User: The target is restriction endonuclease subunit S from Helicobacter: MPEKQESLHTNLADLPLQEALKELRAREVEFRALKEVCALKTGERITIAQMRADAPYPVWGGGTQPTGYYHAYNFEQAITIARAGSAGHVDFQENKFWATDVCFVASQKENMPALIKFVFYVLKSNQGKLRSNLYGATMPKLNKEALYNFPLPLPPLFIQERIVTILDCLTELTAELTARKNNSITILMRF

The starting design is a 63-residue minibinder: MKSFKDILKEFLKEIKEALKEAEEYKEEEESSGKDSPSKENLAAVFFIVFIILDKLEKLLALA

A model of the two together, with the target as the first chain:
């Protein structure tokens, strides 16, 4: 516990925040449409009958959790954006997965100076703007054009790397503190 | 030695300073004309700083 608390303190103190902010102010930064920056696709439909609980790859559709598991994958290390269900929900998939036809996928473009994790953080932080473009009253769906034309700031790669480092650290700290809070609530409920 | 909350407050202070400096660049650009950062560059700075700020505010609420 004390060693873990000191590790959190040390990691936070080592963040390159001041350098990133200074460099951000000193550089030209353009906005570009998401479709110019990433490879954008939808996944491919499979049925529930094709899924098995013991299969290796999670299936991502329109939810905030995997729909099931499948024996094949069609993407890896990519952003998922729910088109329907929890429309506008943005996640990042570190590992291989199967995206269905109700899941938009944004992947790294090799010829573009854009880190996929930087793009993920921009989209994740702007889920509200994405969701302002839903259509259909009964079954809200994310407008493809609103997603594909979503404007991204595109600073130089080294700035993107520093920003991702900061945001990864803050995200990890947030997750750790949330887990500790939930664990304390669980203990109290049992007594 | 700095506490976890003290470090977070320093990050918040740096974010606020970055926003203030960006606002000063905006005012300087409007009065001087040419040698200031573009409006797109300032918008990008604010956009990115707000992403960091949102994460930091959520972290502070947990602390």
């Amino acid at each position: 516990m004390p060693e873990k608390q000191e590790s959190l303190h040390t990691n936070l103190a080592d963040l390159p925040l001041q350098e990133a902010l200074k460099e951000l102010r000193a550089r030209e930064v353009e906005f570009r449409a998401l479709k110019e920056v990433c490879a954008l696709k939808t996944g491919e439909r499979i049925t529930i009958a094709q899924m098995r609980a013991d299969a290796p790859y999670p299936v991502w559709g329109g939810g905030t959790q995997p729909t099931g598991y499948y024996h094949a994958y069609n993407f890896e290390q990519a952003i998922t954006i729910a088109r329907a269900g929890s429309a506008g929900h943005v996640d990042f998939q570190e590992n291989k997965f199967w995206a269905t036809d109700v899941c938009f996928v944004a992947s790294q473009k090799e010829n573009m100076p854009a880190l996929i994790k930087f793009v993920f953080y921009v989209l994740k932080s702007n889920q509200g703007k994405l969701r302002s473009n839903l259509y259909g009253a009964t079954m809200p769906k994310l407008n493809k054009e609103a997603l594909y034309n979503f404007p991204l700031p595109l600073p130089p790669l080294f700035i993107q790397e520093r920003i991702v480092t900061i945001l990864d650290c803050l995200t990890e700290l947030t997750a750790e503190l949330t887990a500790r809070k939930n664990n304390s609530i669980t203990i109290l409920m049992r007594f | 030695m700095k506490s976890f909350k003290d470090i977070l407050k320093e990050f918040l202070k740096e974010i606020k300073e970055a926003l203030k400096e960006a606002e000063e660049y905006k005012e300087e650009e409007e009065s001087s004309g040419k040698d200031s950062p573009s409006k797109e560059n300032l918008a990008a700075v604010f956009f990115i700083v707000f992403i960091i700020l949102d994460k930091l505010e959520k972290l502070l609420a947990l602390a």

Where do they meet?

Expert: The binder's two helices lie against a largely helical, hydrophobic surface. The first runs along the target's Leu12, Leu17 and Leu21. The second reaches from the target's Phe31, past Val122 and Leu167, to Leu177. All structures and outcomes here are computed, not measured, with each effect judged by comparing predicted interfaces.

User: What does I51V do?

Expert: Predicted binding is weaker. The binder's Ile51, in the second helix, rests against the target's Val122, Ser125 and Leu167, while the variant has no reliable placement. Valine may be too short to fill that space.

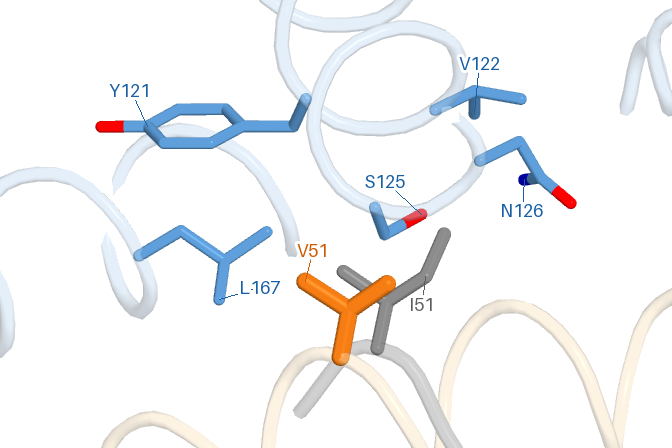
I51V near the target's Val122, Ser125 and Leu167, with the old side chain gray, the new one orange and target residues blue. Here and below, any dashes link polar atoms that lie close in one sampled model; the text follows the consensus of the predictions, so the two can differ.

User: And L59H, further along that helix?

Expert: It weakens predicted binding. Leu59 touches the target's Leu173, Thr174 and Leu177, but with histidine the model cannot settle on a pose. A rigid, polar ring plausibly fits poorly there.

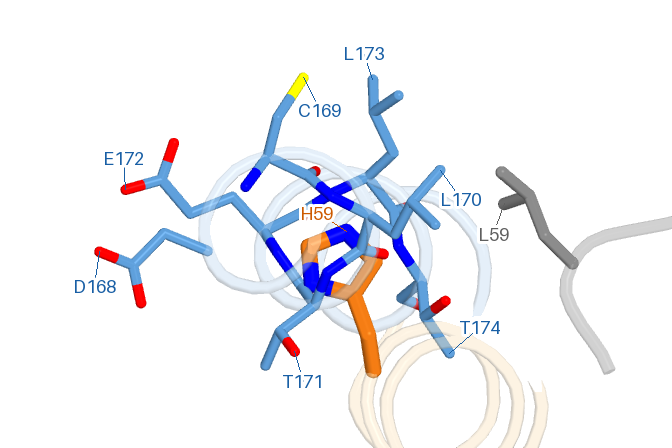
L59H, overlaid on the earlier pose, near the target's Leu173 and Thr174.

User: What about I48S?

Expert: Binding is predicted to be weaker, and the docking becomes uncertain. Ile48 nestles among the target's Leu24, Pro153, Pro155 and Ile163. Small, polar serine would probably leave that greasy pocket underfilled.

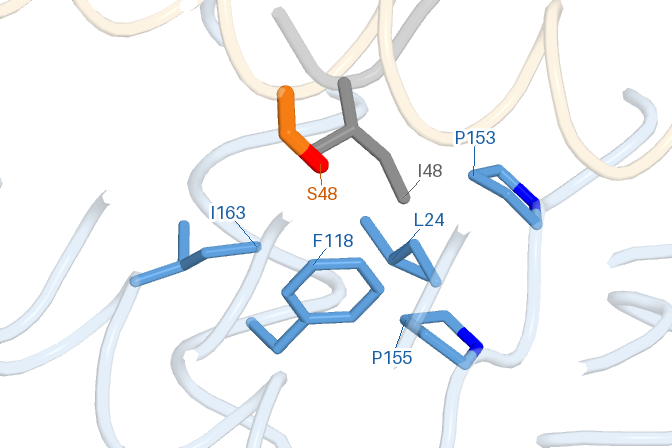
I48S amid the target's Leu24, Pro153, Pro155 and Ile163.

User: Suppose I7N and I51Y come together.

Expert: The pair gives weaker predicted binding, with no dependable pose. Asparagine puts a polar group where the first helix meets the target's His9 and Leu12, and tyrosine may crowd Val122 and Leu167. Either could be responsible, so the starting sequence remains the working design.

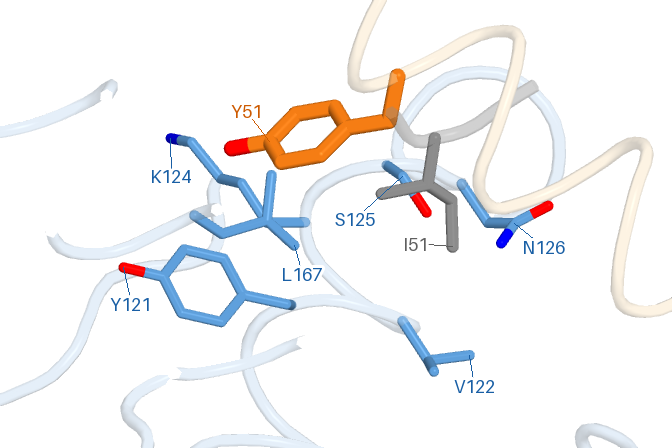
I51Y beside the target's Val122, Ser125 and Leu167.

User: How do E14I and I15V fare, in the first helix?

Expert: Predicted binding is much stronger, and both enter the working design. Ile14 meets the target's Leu17 and Gln18 as glutamate did, but without a charge beside the leucine. Ile15 only grazed the target's Leu21, whereas Val15 leans on Leu17. The binder's Leu56 also picks up the target's Leu170. Better hydrophobic cover of Leu17 is a likely reason, though neither replacement can take sole credit.

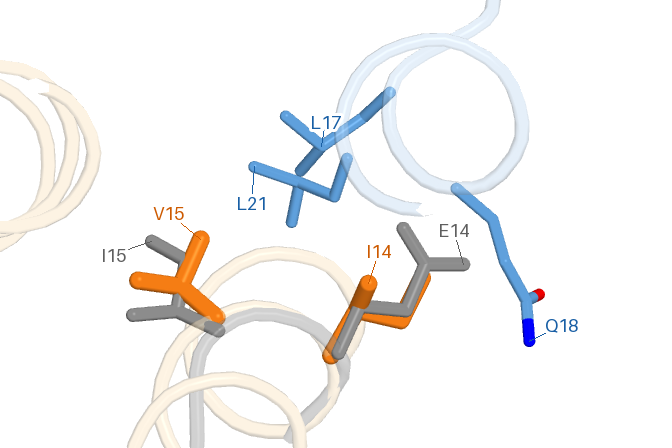
E14I and I15V with the target's Leu17, Gln18 and Leu21.

User: What happens with L59W?

Expert: Predicted binding becomes far weaker. Leucine's contacts with the target's Leu173, Thr174 and Leu177 give way to an uncertain pose. Together with histidine, this suggests little room for a ring.

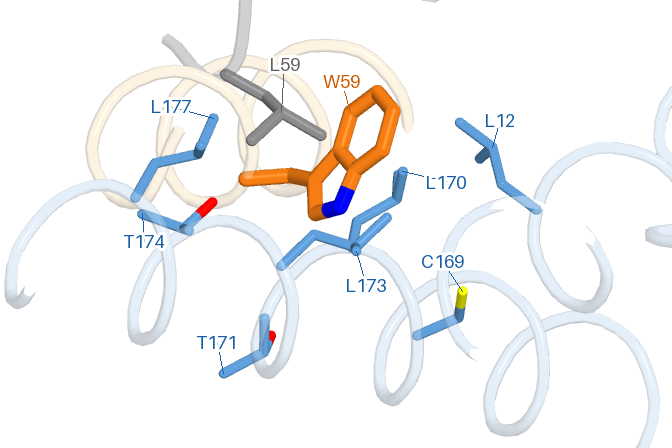
L59W, superimposed on the earlier pose, near the target's Leu173, Thr174 and Leu177.

User: Does A18V change anything?

Expert: Predicted binding is essentially unchanged. The binder's Ala18 just brushes the target's Leu21 and Arg25. Valine presses against both, yet the added contact brings no clear benefit, so alanine stays.

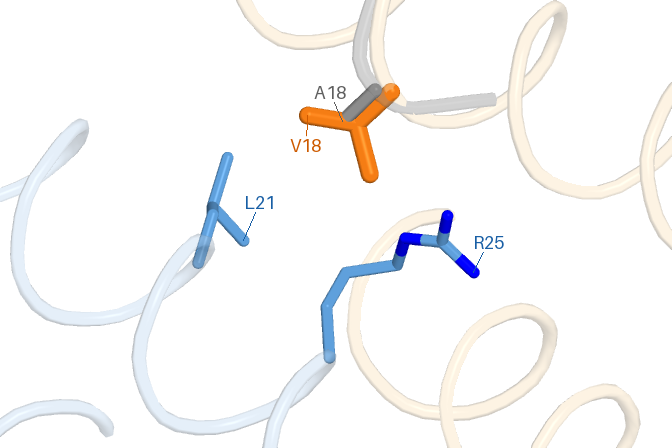
A18V opposite the target's Leu21 and Arg25.

User: And the replacement L59A?

Expert: This step strengthens predicted binding and is kept. Alanine only skims the target's Leu173, Thr174 and Leu177, which leucine lay against. Elsewhere, the binder's Phe4 trades the target's Leu177 for Gln5, its Leu8 reaches Leu173, and its Ala18 settles on Leu21. Removing bulk may let the helices seat better, which would also fit the results for both rings.

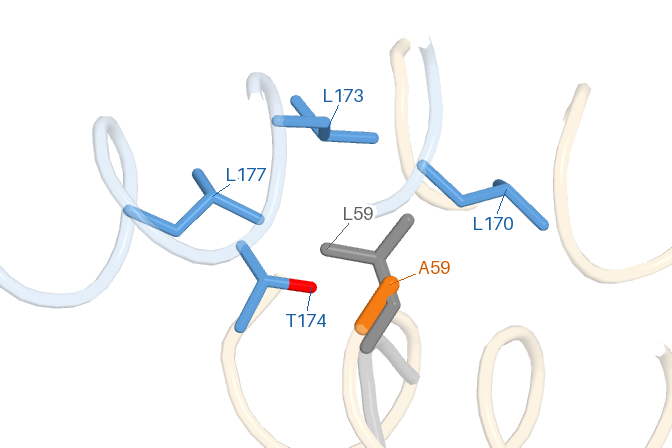
L59A facing the target's Leu173, Thr174 and Leu177.

User: What about I14V with I52L?

Expert: Together they make predicted binding much weaker. Val14 still meets the target's Leu17 and Gln18, and Leu52, in the second helix, keeps Leu17 and adds Leu167. However, the binder's Glu40 loses its packing and backbone hydrogen bond with the target's Phe31, and its Ile48 loses Pro153. The second helix may shift, but which replacement is responsible is unclear.

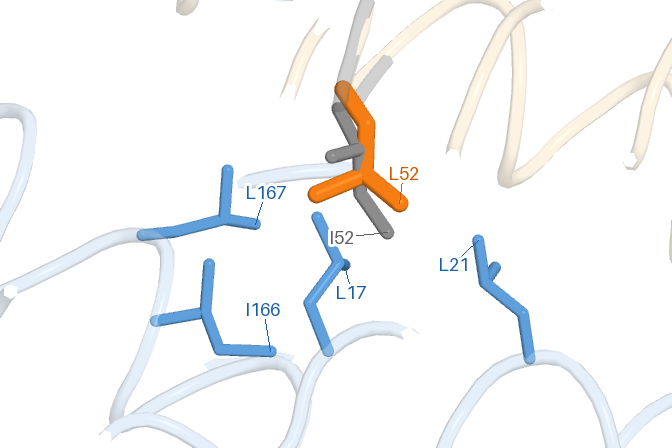
I52L near the target's Leu17 and Leu167.

User: What does V45K do, early in the second helix?

Expert: Stronger binding is predicted, so Lys45 joins the working design. Valine touched the target's Leu24. Lysine keeps that contact, extends along Arg25 and Val29, and hydrogen-bonds to the backbone of Arg25 and Arg27. Its long carbon chain can pack while its amine reaches carbonyl oxygens, which apparently outweighs losing the hydrogen bond from the binder's Glu40 to Phe31. The binder's Ala44 also gains the target's Pro153.

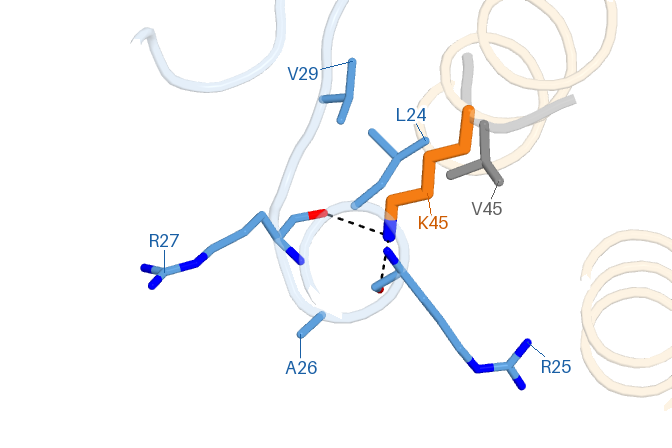
V45K alongside the target's Leu24, Arg25, Arg27 and Val29.

User: How about L56Q?

Expert: Predicted binding is far weaker, and no trustworthy pose emerges. The binder's Leu56 covers the target's Leu170, and glutamine's polar amide is probably a poor substitute in that leucine pairing.

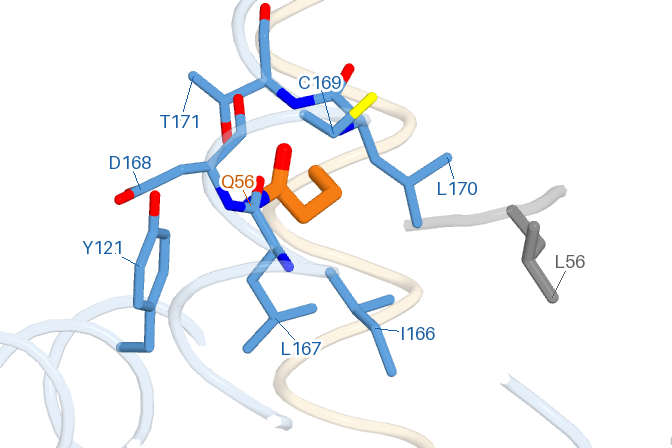
L56Q, laid over the earlier pose, near the target's Leu170.

User: And L62D, near the binder's end?

Expert: The result is much weaker predicted binding. Leu62 lies on the target's Thr174 and Leu177. Aspartate retains Leu177 and forms a salt bridge with Lys181, but loses Thr174. The charge pair seemingly cannot repay the lost hydrophobic cover.

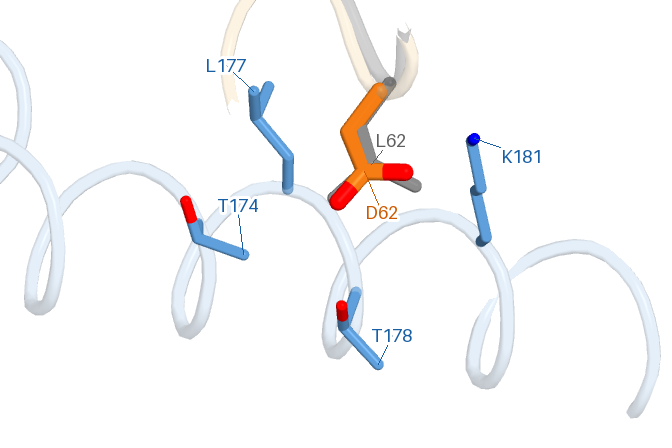
D62 from the L62D replacement, with the target's Thr174, Leu177 and Lys181.

User: What does I51M do?

Expert: It leaves predicted binding about level, so isoleucine stays. Methionine keeps the target's Val122, Ser125 and Leu167 and adds Tyr121, while the binder's Phe47 loses Phe150. A flexible hydrophobic chain seems able to fill the space where valine falls short.

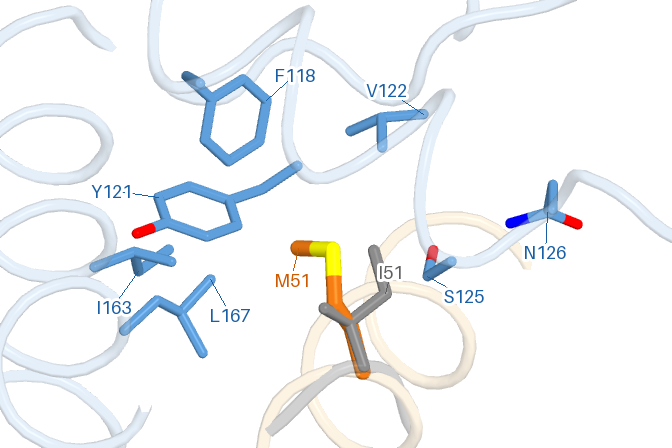
I51M among the target's Tyr121, Val122, Ser125 and Leu167.

User: And F4I, at the start of the first helix?

Expert: Predicted binding hardly moves, and Phe4 is retained. Isoleucine holds the target's Leu12 and Leu173 but gives up Gln5, Leu8 and His9, while the binder's Lys45 gains a hydrogen bond to the backbone of Leu24. The ring appears dispensable.

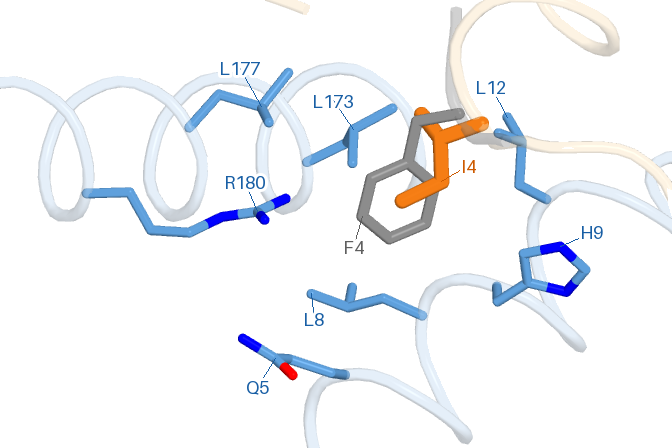
F4I near the target's Gln5, Leu8, His9, Leu12 and Leu173.

User: What if F4I is paired with D54K?

Expert: Predicted binding again stays about the same, so neither is adopted. Ile4 now touches the target's His9 as well as Leu12 and Leu173. Position 54, in the second helix, makes no lasting target contact with either charge. The binder's Val49 and Lys58 pick up the target's Leu21 and Thr174, respectively, to no evident advantage.

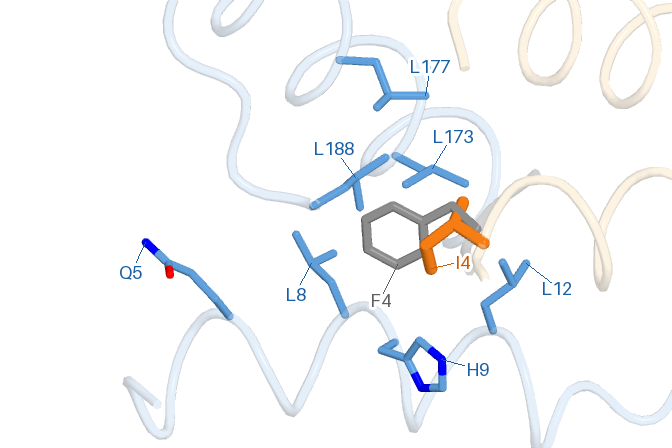
F4I with the target's His9, Leu12 and Leu173.

User: What about I14A?

Expert: Much weaker binding is predicted. Ile14 packs against the target's Leu17 and Gln18, whereas alanine loses both and merely grazes Leu21. This position seems to need enough length to cover that patch.

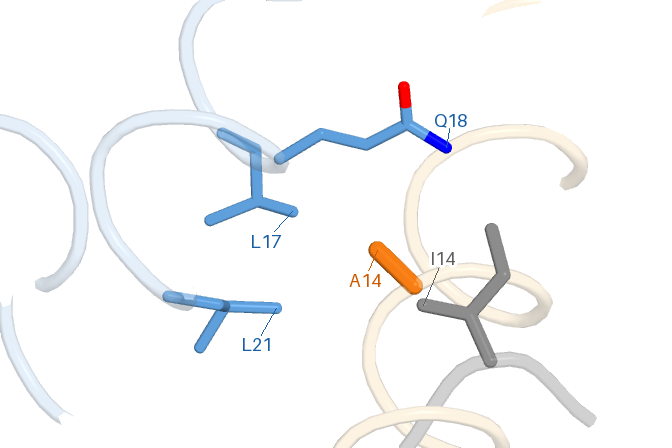
I14A near the target's Leu17, Gln18 and Leu21.

User: Which design comes out best overall?

Expert: The one carrying E14I, I15V, V45K and L59A, with a confidently modelled interface and much stronger predicted binding than the start: MKSFKDILKEFLKIVKEALKEAEEYKEEEESSGKDSPSKENLAAKFFIVFIILDKLEKALALA

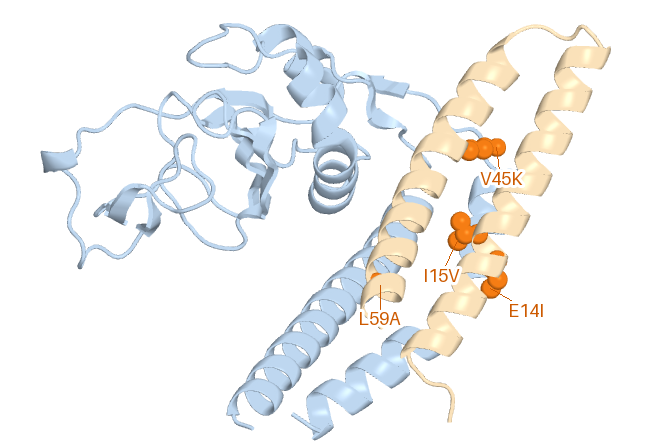
The whole final complex, with the target pale blue, the binder pale orange and side chains that differ from the start as orange spheres.

User: So what does this target want from a binder?

Expert: The predictions favor a hydrophobic face sized to fit. On the binder's first helix, that means Ile14 with Val15 over the target's Leu17, and phenylalanine or isoleucine at position 4 against Leu12 and Leu173.

On the second helix, they favor Ile48 in the pocket by the target's Pro153, isoleucine or methionine at 51, Leu56 on Leu170, and Leu62 on Thr174 and Leu177. Position 59 does best with small alanine, and position 45 with lysine, which reaches the target's backbone at Arg25 and Arg27.

They argue against rings at 59, shortening 14 to alanine or 51 to valine, and polar side chains at 48, 56 or 62, even where a salt bridge forms.